# Designing a nanobody against a stress-response A/B barrel protein

The target is a stress-response A/B barrel domain-containing protein, possibly just one domain of it.

Target sequence: MAPIERITMFKIPNDGDRERLLEQYKVLAKTAVKDGKPYIQSLAVGPIVSNPRAKGYTLAVKSTFATLDDMNYYDTECAAHVALKAVARPLCDPEDILTAYYESVL

Starting nanobody: QVKLEESGGGLVQAGGSLRLSCAASGRTFSTSAMGWFRQTPGKERELVAAIVWKVGDAHYADSVKGRFTISRDNAKSTVYLQMNSLKPEDTAVYYCAAIDAEDLDFYWGPGTQVTVSS

Modelled complex:
């Protein structure tokens, strides 16, 4: 019923590594399709403004999916996301990534 | 857990071709994607090609588009990399990788050396 909001944050301290991942998110934004059609309702990506409450996270991603099925497709079947994960994997360990998703109540 | 083993590496002259194979065994039914990465000494592993296991859609690094082709054989749990028009800069250790659909993490093969002489 309600859209799925997804937040991913990365601990990637090296500036060049963050730029590489950001460039791949730009590619993902242009190429992510389900059944030949764009399906990610919105995507925002940016470096985290440094502050003591950031807890070492340096890059933030916010995305919106119409359904849980679309988000699960993103996780397991989307070729654009596979490419993004392949770029990200050498840049940080799974322990350096936080992913949460939820239905908005507002 | 899935286990991966590469084969088909070796020495080849520039302009030549090689075909890499990667056989998956063990727990293979939850694989969402497989692919190939490469690494030169002192550098991070970089993506070469990946294939979404279920639908067969492929992704290529810009440096190999038009020269390399990834394919899969579901019945054999095997992914292939056909490498044509090889260049000295393609010299690297090539690693097979699989992404598990349940934990969304990568599993790696031990690697195979590809050396392209000028």
């Amino acid at each position: 019923m309600a859209p799925i909001e997804r937040i991913t944050m990365f601990k990637i301290p090296n500036d060049g590594d963050r730029e590489r991942l950001l460039e791949q998110y730009k590619v993902l934004a242009k190429t992510a399709v389900k059944d030949g059609k764009p399906y990610i309702q919105s995507l925002a990506v940016g470096p985290i403004v440094s502050n003591p409450r950031a807890k070492g996270y340096t890059l933030a991603v916010k995305s919106t999916f119409a359904t849980l099925d679309d988000m699960n497709y993103y996780d397991t079947e989307c070729a654009a996301h596979v490419a993004l994960k392949a770029v990200a994997r050498p840049l940080c360990d799974p322990e350096d990534i936080l992913t949460a998703y939820y239905e908005s109540v507002l | 857990q899935v286990k991966l083993e590469e084969s088909g590496g070796g020495l080849v002259q520039a302009g030549g071709s090689l075909r890499l194979s990667c056989a998956a065994s063990g727990r293979t039914f939850s694989t969402s994607a497989m692919g190939w990465f490469r690494q030169t000494p002192g550098k991070e592993r970089e993506l070469v090609a990946a294939i979404v296991w279920k639908v067969g859609d492929a992704h290529y690094a810009d440096s190999v588009k038009g020269r390399f082709t990834i394919s899969r054989d579901n019945a054999k749990s095997t992914v292939y990399l056909q490498m044509n028009s090889l260049k000295p800069e393609d010299t690297a250790v090539y690693y097979c990788a699989a992404i598990d659909a349940e934990d969304l993490d990568f599993y790696w093969g031990p690697g195979t050396q590809v050396t392209v002489s000028s």

All structures here are computed models, and the binding outcomes are predictions drawn from them rather than measurements. Numbering runs sequentially along each chain and follows no antibody scheme.

The starting nanobody lies along a largely helical stretch of the target, from Asp75 to Arg89. In CDR1, Ser32 and Ala33 touch target Thr76 and Val82. In CDR2, Val52 rests on target Glu77, Ala79 and Val82, and His59 on Ala83. Framework Phe37 and Leu47 cover target Ala86, while Glu44 sits near the target's like-charged Asp17. In CDR3, Leu104 meets target Asp75, Asp105 forms a salt bridge with Arg89, and Phe106 lies against Lys85, Ala86 and Arg89.

Each trial mutates the baseline, the best design so far.

## Trial 1

Is the E102K/F106L variant predicted to bind more strongly than the baseline, or more weakly?

Result: More weakly. In CDR3, Glu102 has no stable target contact before its charge is reversed, whereas Phe106 covers target Lys85, Ala86 and Arg89. The variant cannot be placed reliably, leaving the responsible mutation unknown.

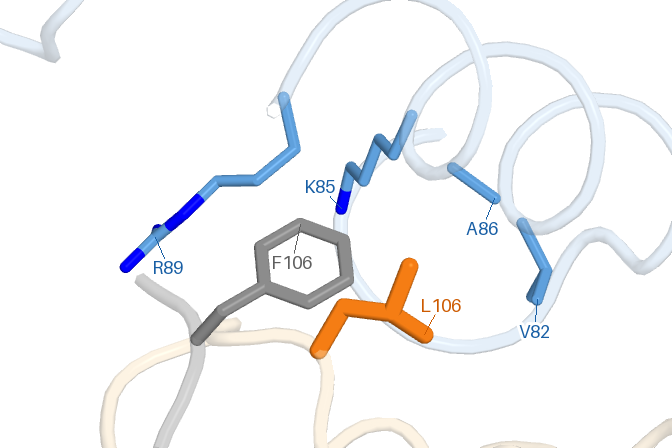
F106L beside target Val82, Lys85, Ala86 and Arg89, with the old side chain gray, the new one orange and target residues blue. In every panel, a dashed line is a polar contact in that particular model; the text goes by what most predictions agree on, which may be fewer bonds.

## Trial 2

Does V55N/L104F strengthen or weaken the modeled complex?

Result: It strengthens it. In CDR2, Val55 only grazes target Glu77, but the amide of Asn55 hydrogen-bonds to its backbone, and neighboring Lys54 gains a salt bridge to the same glutamate. Phe104 lies against target Lys85, whereas leucine met Asp75. Either mutation may help, and both enter the baseline.

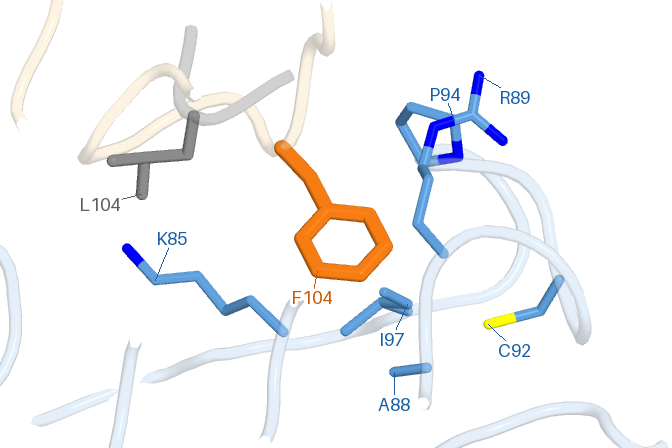
L104F, with the old binder overlaid on the new pose, near target Lys85, Arg89, Pro94 and Ile97.

## Trial 3

Does predicted binding survive V52L/F106Y intact?

Result: No, it weakens greatly. Leucine enlarges a CDR2 side chain resting on target Glu77 and Ala79, and tyrosine adds a hydroxyl to the ring over target Lys85, Ala86 and Arg89. Either might fit poorly, but no dependable pose emerges to show which.

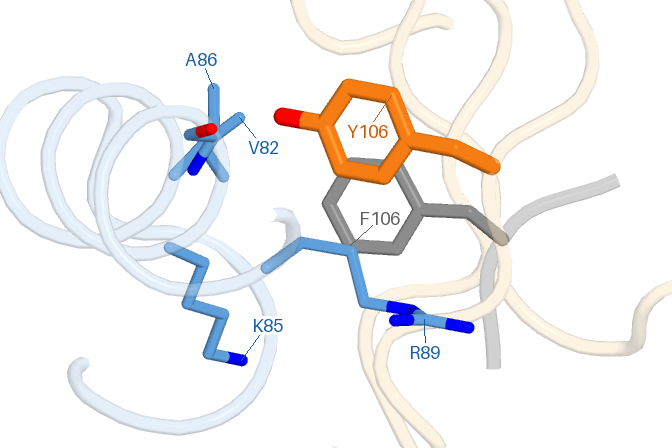
F106Y beside target Val82, Lys85, Ala86 and Arg89.

## Trial 4

Is the I99S/D100E variant expected to be a poorer binder than the baseline?

Result: Yes, a poorer one. In CDR3, serine gives up Ile99's light touch on target Val82. Glu100 brushes target Lys85, where aspartate had no lasting contact. Losing hydrophobic bulk at 99 may matter, though such small contact changes explain little.

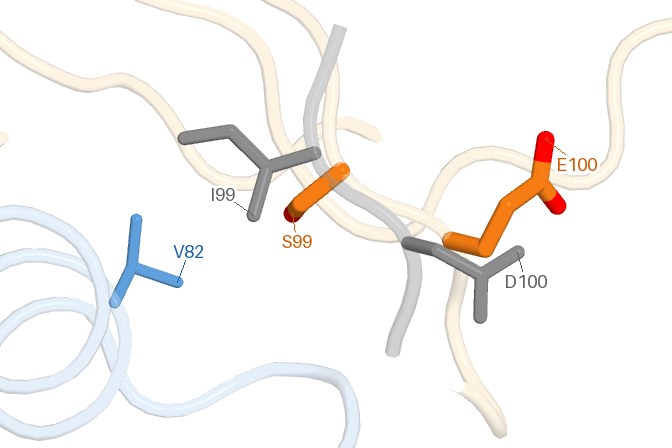
I99S/D100E near target Val82.

## Trial 5

Does F104M/F106L make the nanobody a weaker binder in the model?

Result: No, a stronger one. Flexible Met104 reaches beyond target Lys85 to Arg89 and Ile97, and its backbone hydrogen-bonds to Arg89. Leu106 trades phenylalanine's contacts with target Lys85 and Ala86 for Pro90, keeping Arg89. Framework Glu44 and Arg45 engage target Arg20, although the Lys54 salt bridge disappears.

The wider CDR3 footprint probably outweighs the losses, and both mutations are kept. Leucine at 106, also present in trial 1, is evidently acceptable in this setting.

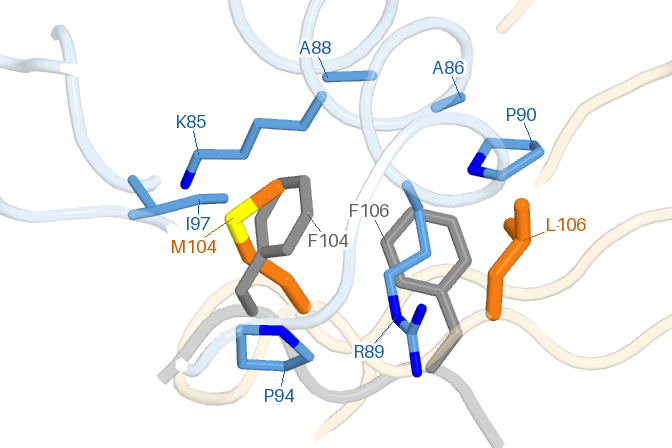
F104M/F106L among target Lys85, Ala86, Arg89, Pro90 and Ile97.

## Trial 6

Which better describes the predicted binding of A58Y/D105Q: stronger than the baseline, or weaker?

Result: Much weaker. Ala58 in CDR2 only skims target Ala79, and Asp105 touches target Arg89 lightly in this baseline. The variant has no reliable pose. Removing a negative charge near the arginine is a plausible cause, but the tyrosine cannot be excluded.

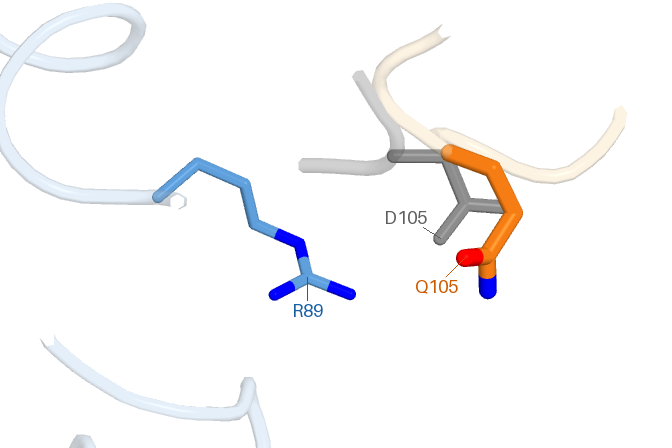
D105Q near target Arg89, with the variant overlaid on the earlier design's pose.

## Trial 7

Is A58W/L106W predicted to strengthen or weaken the complex?

Result: Neither; it comes out about the same. Trp58 skims target Ala79 just as alanine does. Trp106 leaves target Pro90 and covers Lys85, Ala86 and Arg89, as phenylalanine once did. The pose shifts, restoring the Lys54 salt bridge but losing the framework contacts with target Arg20. Gains and losses seem to cancel, and the baseline stays.

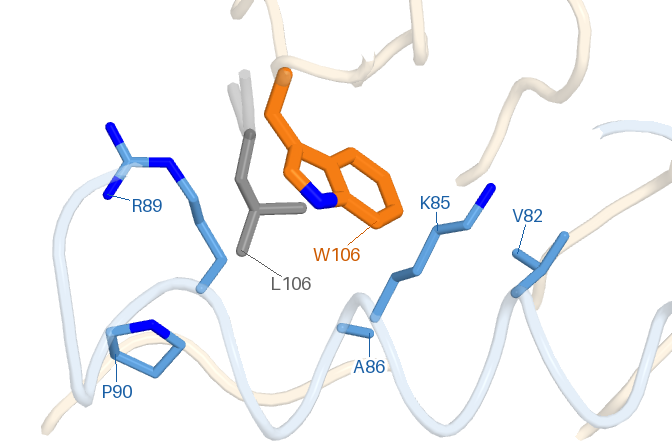
L106W beside target Lys85, Ala86, Arg89 and Pro90.

## Trial 8

Does binding come through N55D/H59F intact in the model?

Result: No, it falls sharply, and the pose becomes uncertain. Asn55 lies by target Tyr73 and Glu77, so an aspartate could be repelled by the glutamate. His59 nestles against target Thr31, Ala79, Ala80 and Ala83, where a larger, nonpolar ring may fit badly. The two effects cannot be separated.

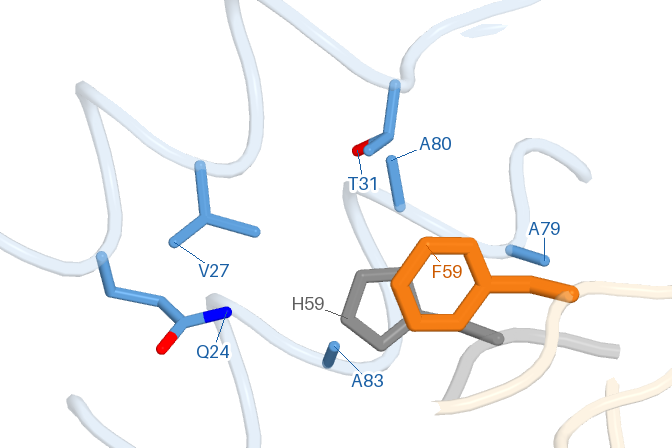
H59F near target Thr31, Ala79, Ala80 and Ala83.

## Trial 9

Is D57N/M104F a poorer predicted binder than the baseline?

Result: No, a better one. Phe104 retains methionine's contacts and backbone hydrogen bond and adds target Pro94, a good partner for an aromatic ring. In CDR2, Asn57 still only brushes target Tyr73 and Ala79, and now Glu77 too, where shedding a negative charge may help. Binder Phe37, Ala50 and Ile99 gain contacts with target Val87, Ala83 and Lys85, respectively. Both mutations carry forward.

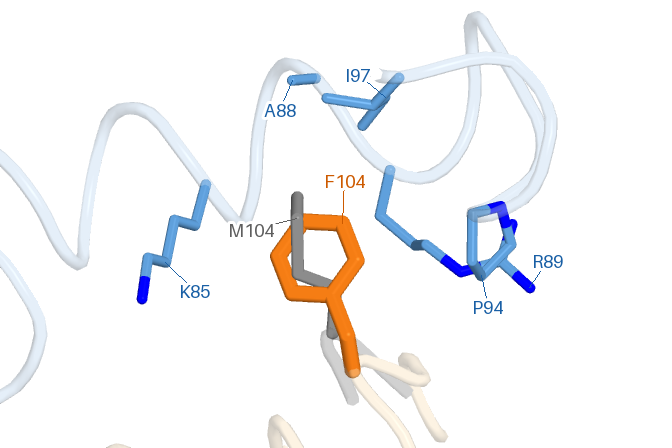
M104F among target Lys85, Ala88, Arg89, Pro94 and Ile97.

## Trial 10

Does A58T/I99L lower the expected binding strength?

Result: Yes, binding is weaker. Thr58 remains marginal beside target Ala79. Leu99 keeps isoleucine's contact with target Lys85 but loses Ala86, and a new hydrogen bond from Asn55 to target Glu77 does not compensate. With trial 4, this suggests that isoleucine's shape suits position 99.

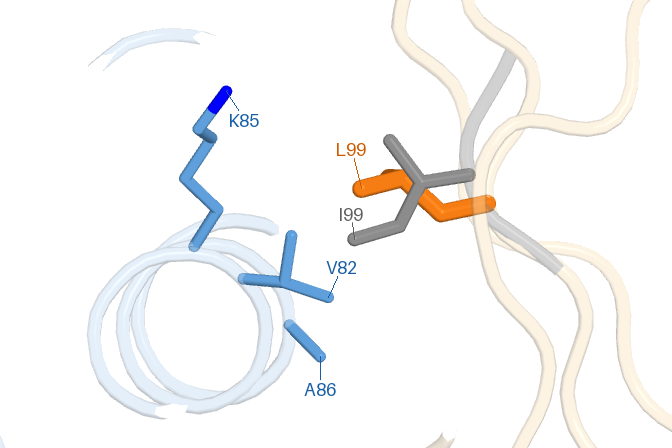
I99L beside target Val82, Lys85 and Ala86.

## Trial 11

Is A58V/D105K modeled as a stronger binder than the baseline, or a weaker one?

Result: A far weaker one. Val58, like alanine, hardly meets target Ala79. Lys105 replaces aspartate's salt bridge to target Arg89 with a glancing contact between like charges, the likelier source of harm. Binder Phe37 and Ala50 also lose target Val87 and Ala83.

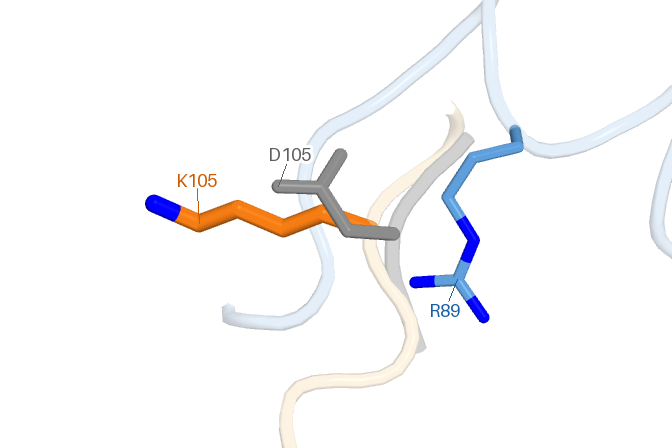
D105K beside target Arg89.

## Trial 12

Does H59Y/L106E strengthen or weaken the computed complex?

Result: It weakens it greatly. Tyr59 reaches target Val27 and keeps Ala79 and Ala83, but loses histidine's contacts with Thr31 and Ala80. Glu106 keeps target Arg89 but leaves Pro90, whose nonpolar ring suits leucine better. Asn55 also loses its hydrogen bond to the backbone of target Glu77, though it gains another to that residue. Both mutations could contribute.

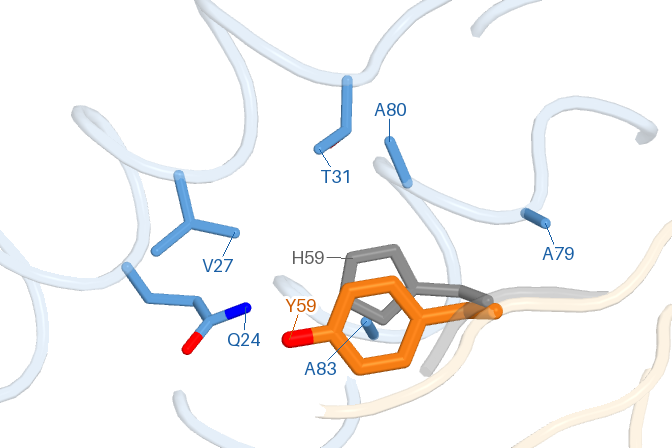
H59Y near target Val27, Thr31, Ala79, Ala80 and Ala83.

## Trial 13

Is binding predicted to survive N57F/L106D intact?

Result: No, it drops steeply. Phe57 settles on target Ala79, which asparagine only grazes. Asp106 forms a salt bridge with target Arg89 but gives up leucine's packing on Arg89 and Pro90. The pose shifts, and framework Glu44 and Leu47 lose target Arg20 and Ala83. A charge pair at 106 seems a poor substitute for hydrophobic cover, though Phe57 may share the blame.

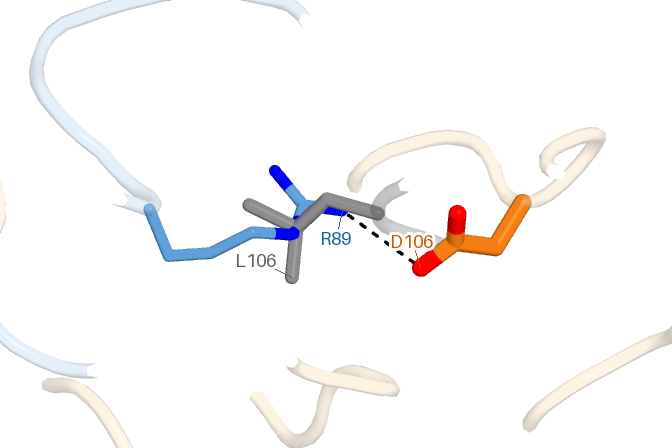
L106D beside target Arg89, with the old binder overlaid on the new pose.

## Trial 14

Is the D100N/E102R variant a poorer binder than the baseline, according to the model?

Result: No, it is a better binder. Neither original CDR3 residue holds a stable target contact; Asn100 still has none, and Arg102 only brushes target Thr76. Between them, however, Ala101 now rests on target Thr76 and Val82 and makes a backbone hydrogen bond to Lys85, while Val52 leaves Val82.

The benefit looks indirect: removing negative charge may let the loop settle near the target's acidic Asp75 and Glu77. Both mutations join the baseline.

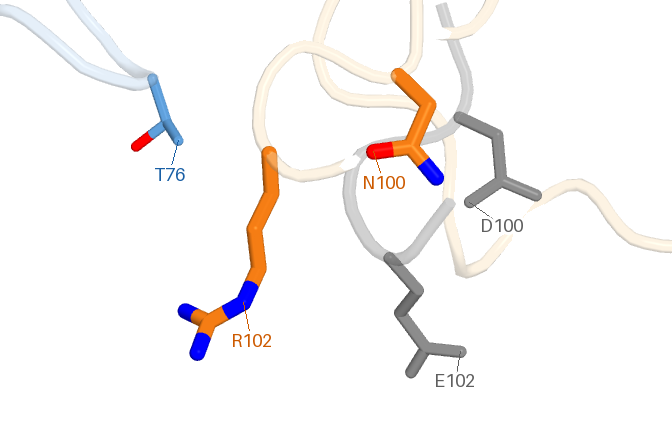
D100N/E102R near target Thr76, with the old binder overlaid on the new pose.

## Trial 15

Does R102L/F104N make this a weaker predicted binder?

Result: Yes, much weaker. In this baseline, Phe104 fills a site lined by target Lys85, Ala88, Arg89, Cys92, Asp93, Pro94 and Ile97. Small, polar Asn104 keeps only the backbone hydrogen bond to Arg89. Leu102 loses arginine's slight contact with target Thr76, as does Ala101 its packing there. The vacated site at 104 is probably the main cost.

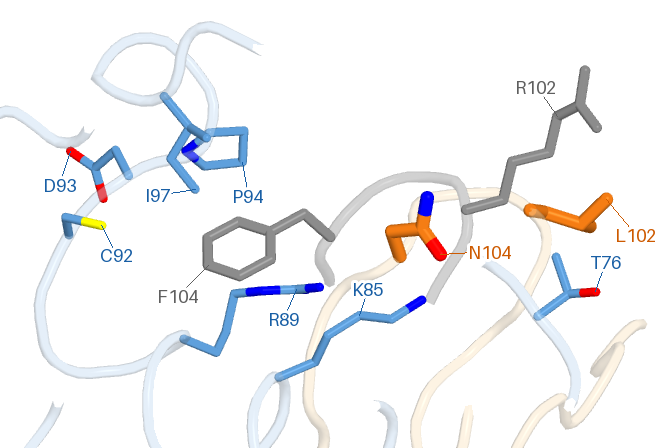
R102L/F104N near target Thr76, Lys85, Arg89, Pro94 and Ile97.

## Trial 16

Which better describes the expected binding of F104N/D105A: stronger or weaker than the baseline?

Result: Far weaker. Asn104 again loses all the ring's packing, and Ala105 cannot keep aspartate's salt bridge to target Arg89. Ala101 also lets go of target Thr76, Val82 and Lys85. A second large drop with F104N points toward the ring's importance, although that mutation is never tested alone.

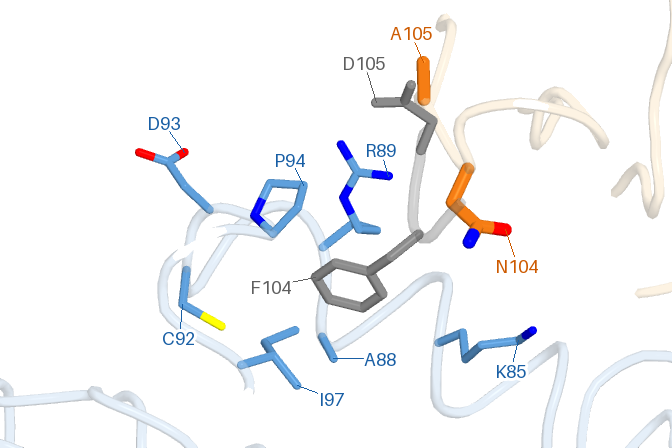
F104N/D105A among target Lys85, Ala88, Arg89, Pro94 and Ile97.

## Trial 17

Does S32Q/L106S strengthen or weaken the predicted complex?

Result: It weakens it substantially. In CDR1, Gln32 turns serine's light touch on target Thr76 into packing and hydrogen-bonds to the backbone of Asp75 and Thr76. Ser106 keeps target Arg89 but loses leucine's contacts with Ala86 and Pro90. Binder Ala101 loses target Thr76 and Val82, and Phe104 loses Cys92. The new hydrogen bonds apparently cannot offset the lost packing.

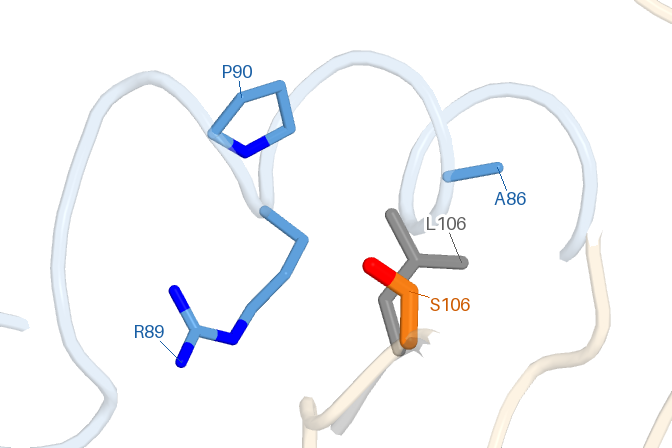
L106S beside target Ala86, Arg89 and Pro90.

## The best design

The best design comes from trial 14 and carries V55N/D57N/D100N/E102R/L104F/F106L. It has a confidently modeled interface and is predicted to bind far better than the starting nanobody.

Its sequence: QVKLEESGGGLVQAGGSLRLSCAASGRTFSTSAMGWFRQTPGKERELVAAIVWKNGNAHYADSVKGRFTISRDNAKSTVYLQMNSLKPEDTAVYYCAAINARDFDLYWGPGTQVTVSS

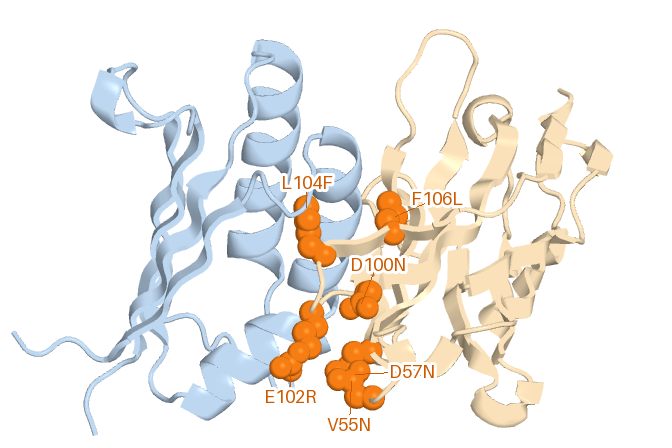
The whole final complex, with the target pale blue, the binder pale orange and side chains that differ from the start as orange spheres.

## What this target wants

Because the mutations come in pairs, preferences at single positions are inferences. In CDR3, the predictions favor a large hydrophobic residue at 104, preferably phenylalanine, reaching from target Lys85 and Arg89 to Pro94 and Ile97. They favor aspartate at 105, opposite target Arg89, and hydrophobic bulk such as leucine at 106, over target Ala86, Arg89 and Pro90. Isoleucine suits 99, and Asn100 with Arg102 accompanies closer packing by Ala101.

In CDR2, the predictions favor valine at 52, histidine at 59 against the target's alanine-rich patch, and neutral amides at 55 and 57, with Lys54 pairing with target Glu77. Position 58 makes little contact whichever residue is modeled there. Framework Phe37 and Leu47 cover the target helix, and Glu44 pairs with target Arg20.

The changes to avoid, on these predictions, are a small polar residue at 104, loss of the negative charge at 105, acidic or small polar residues at 106, and larger rings at 59.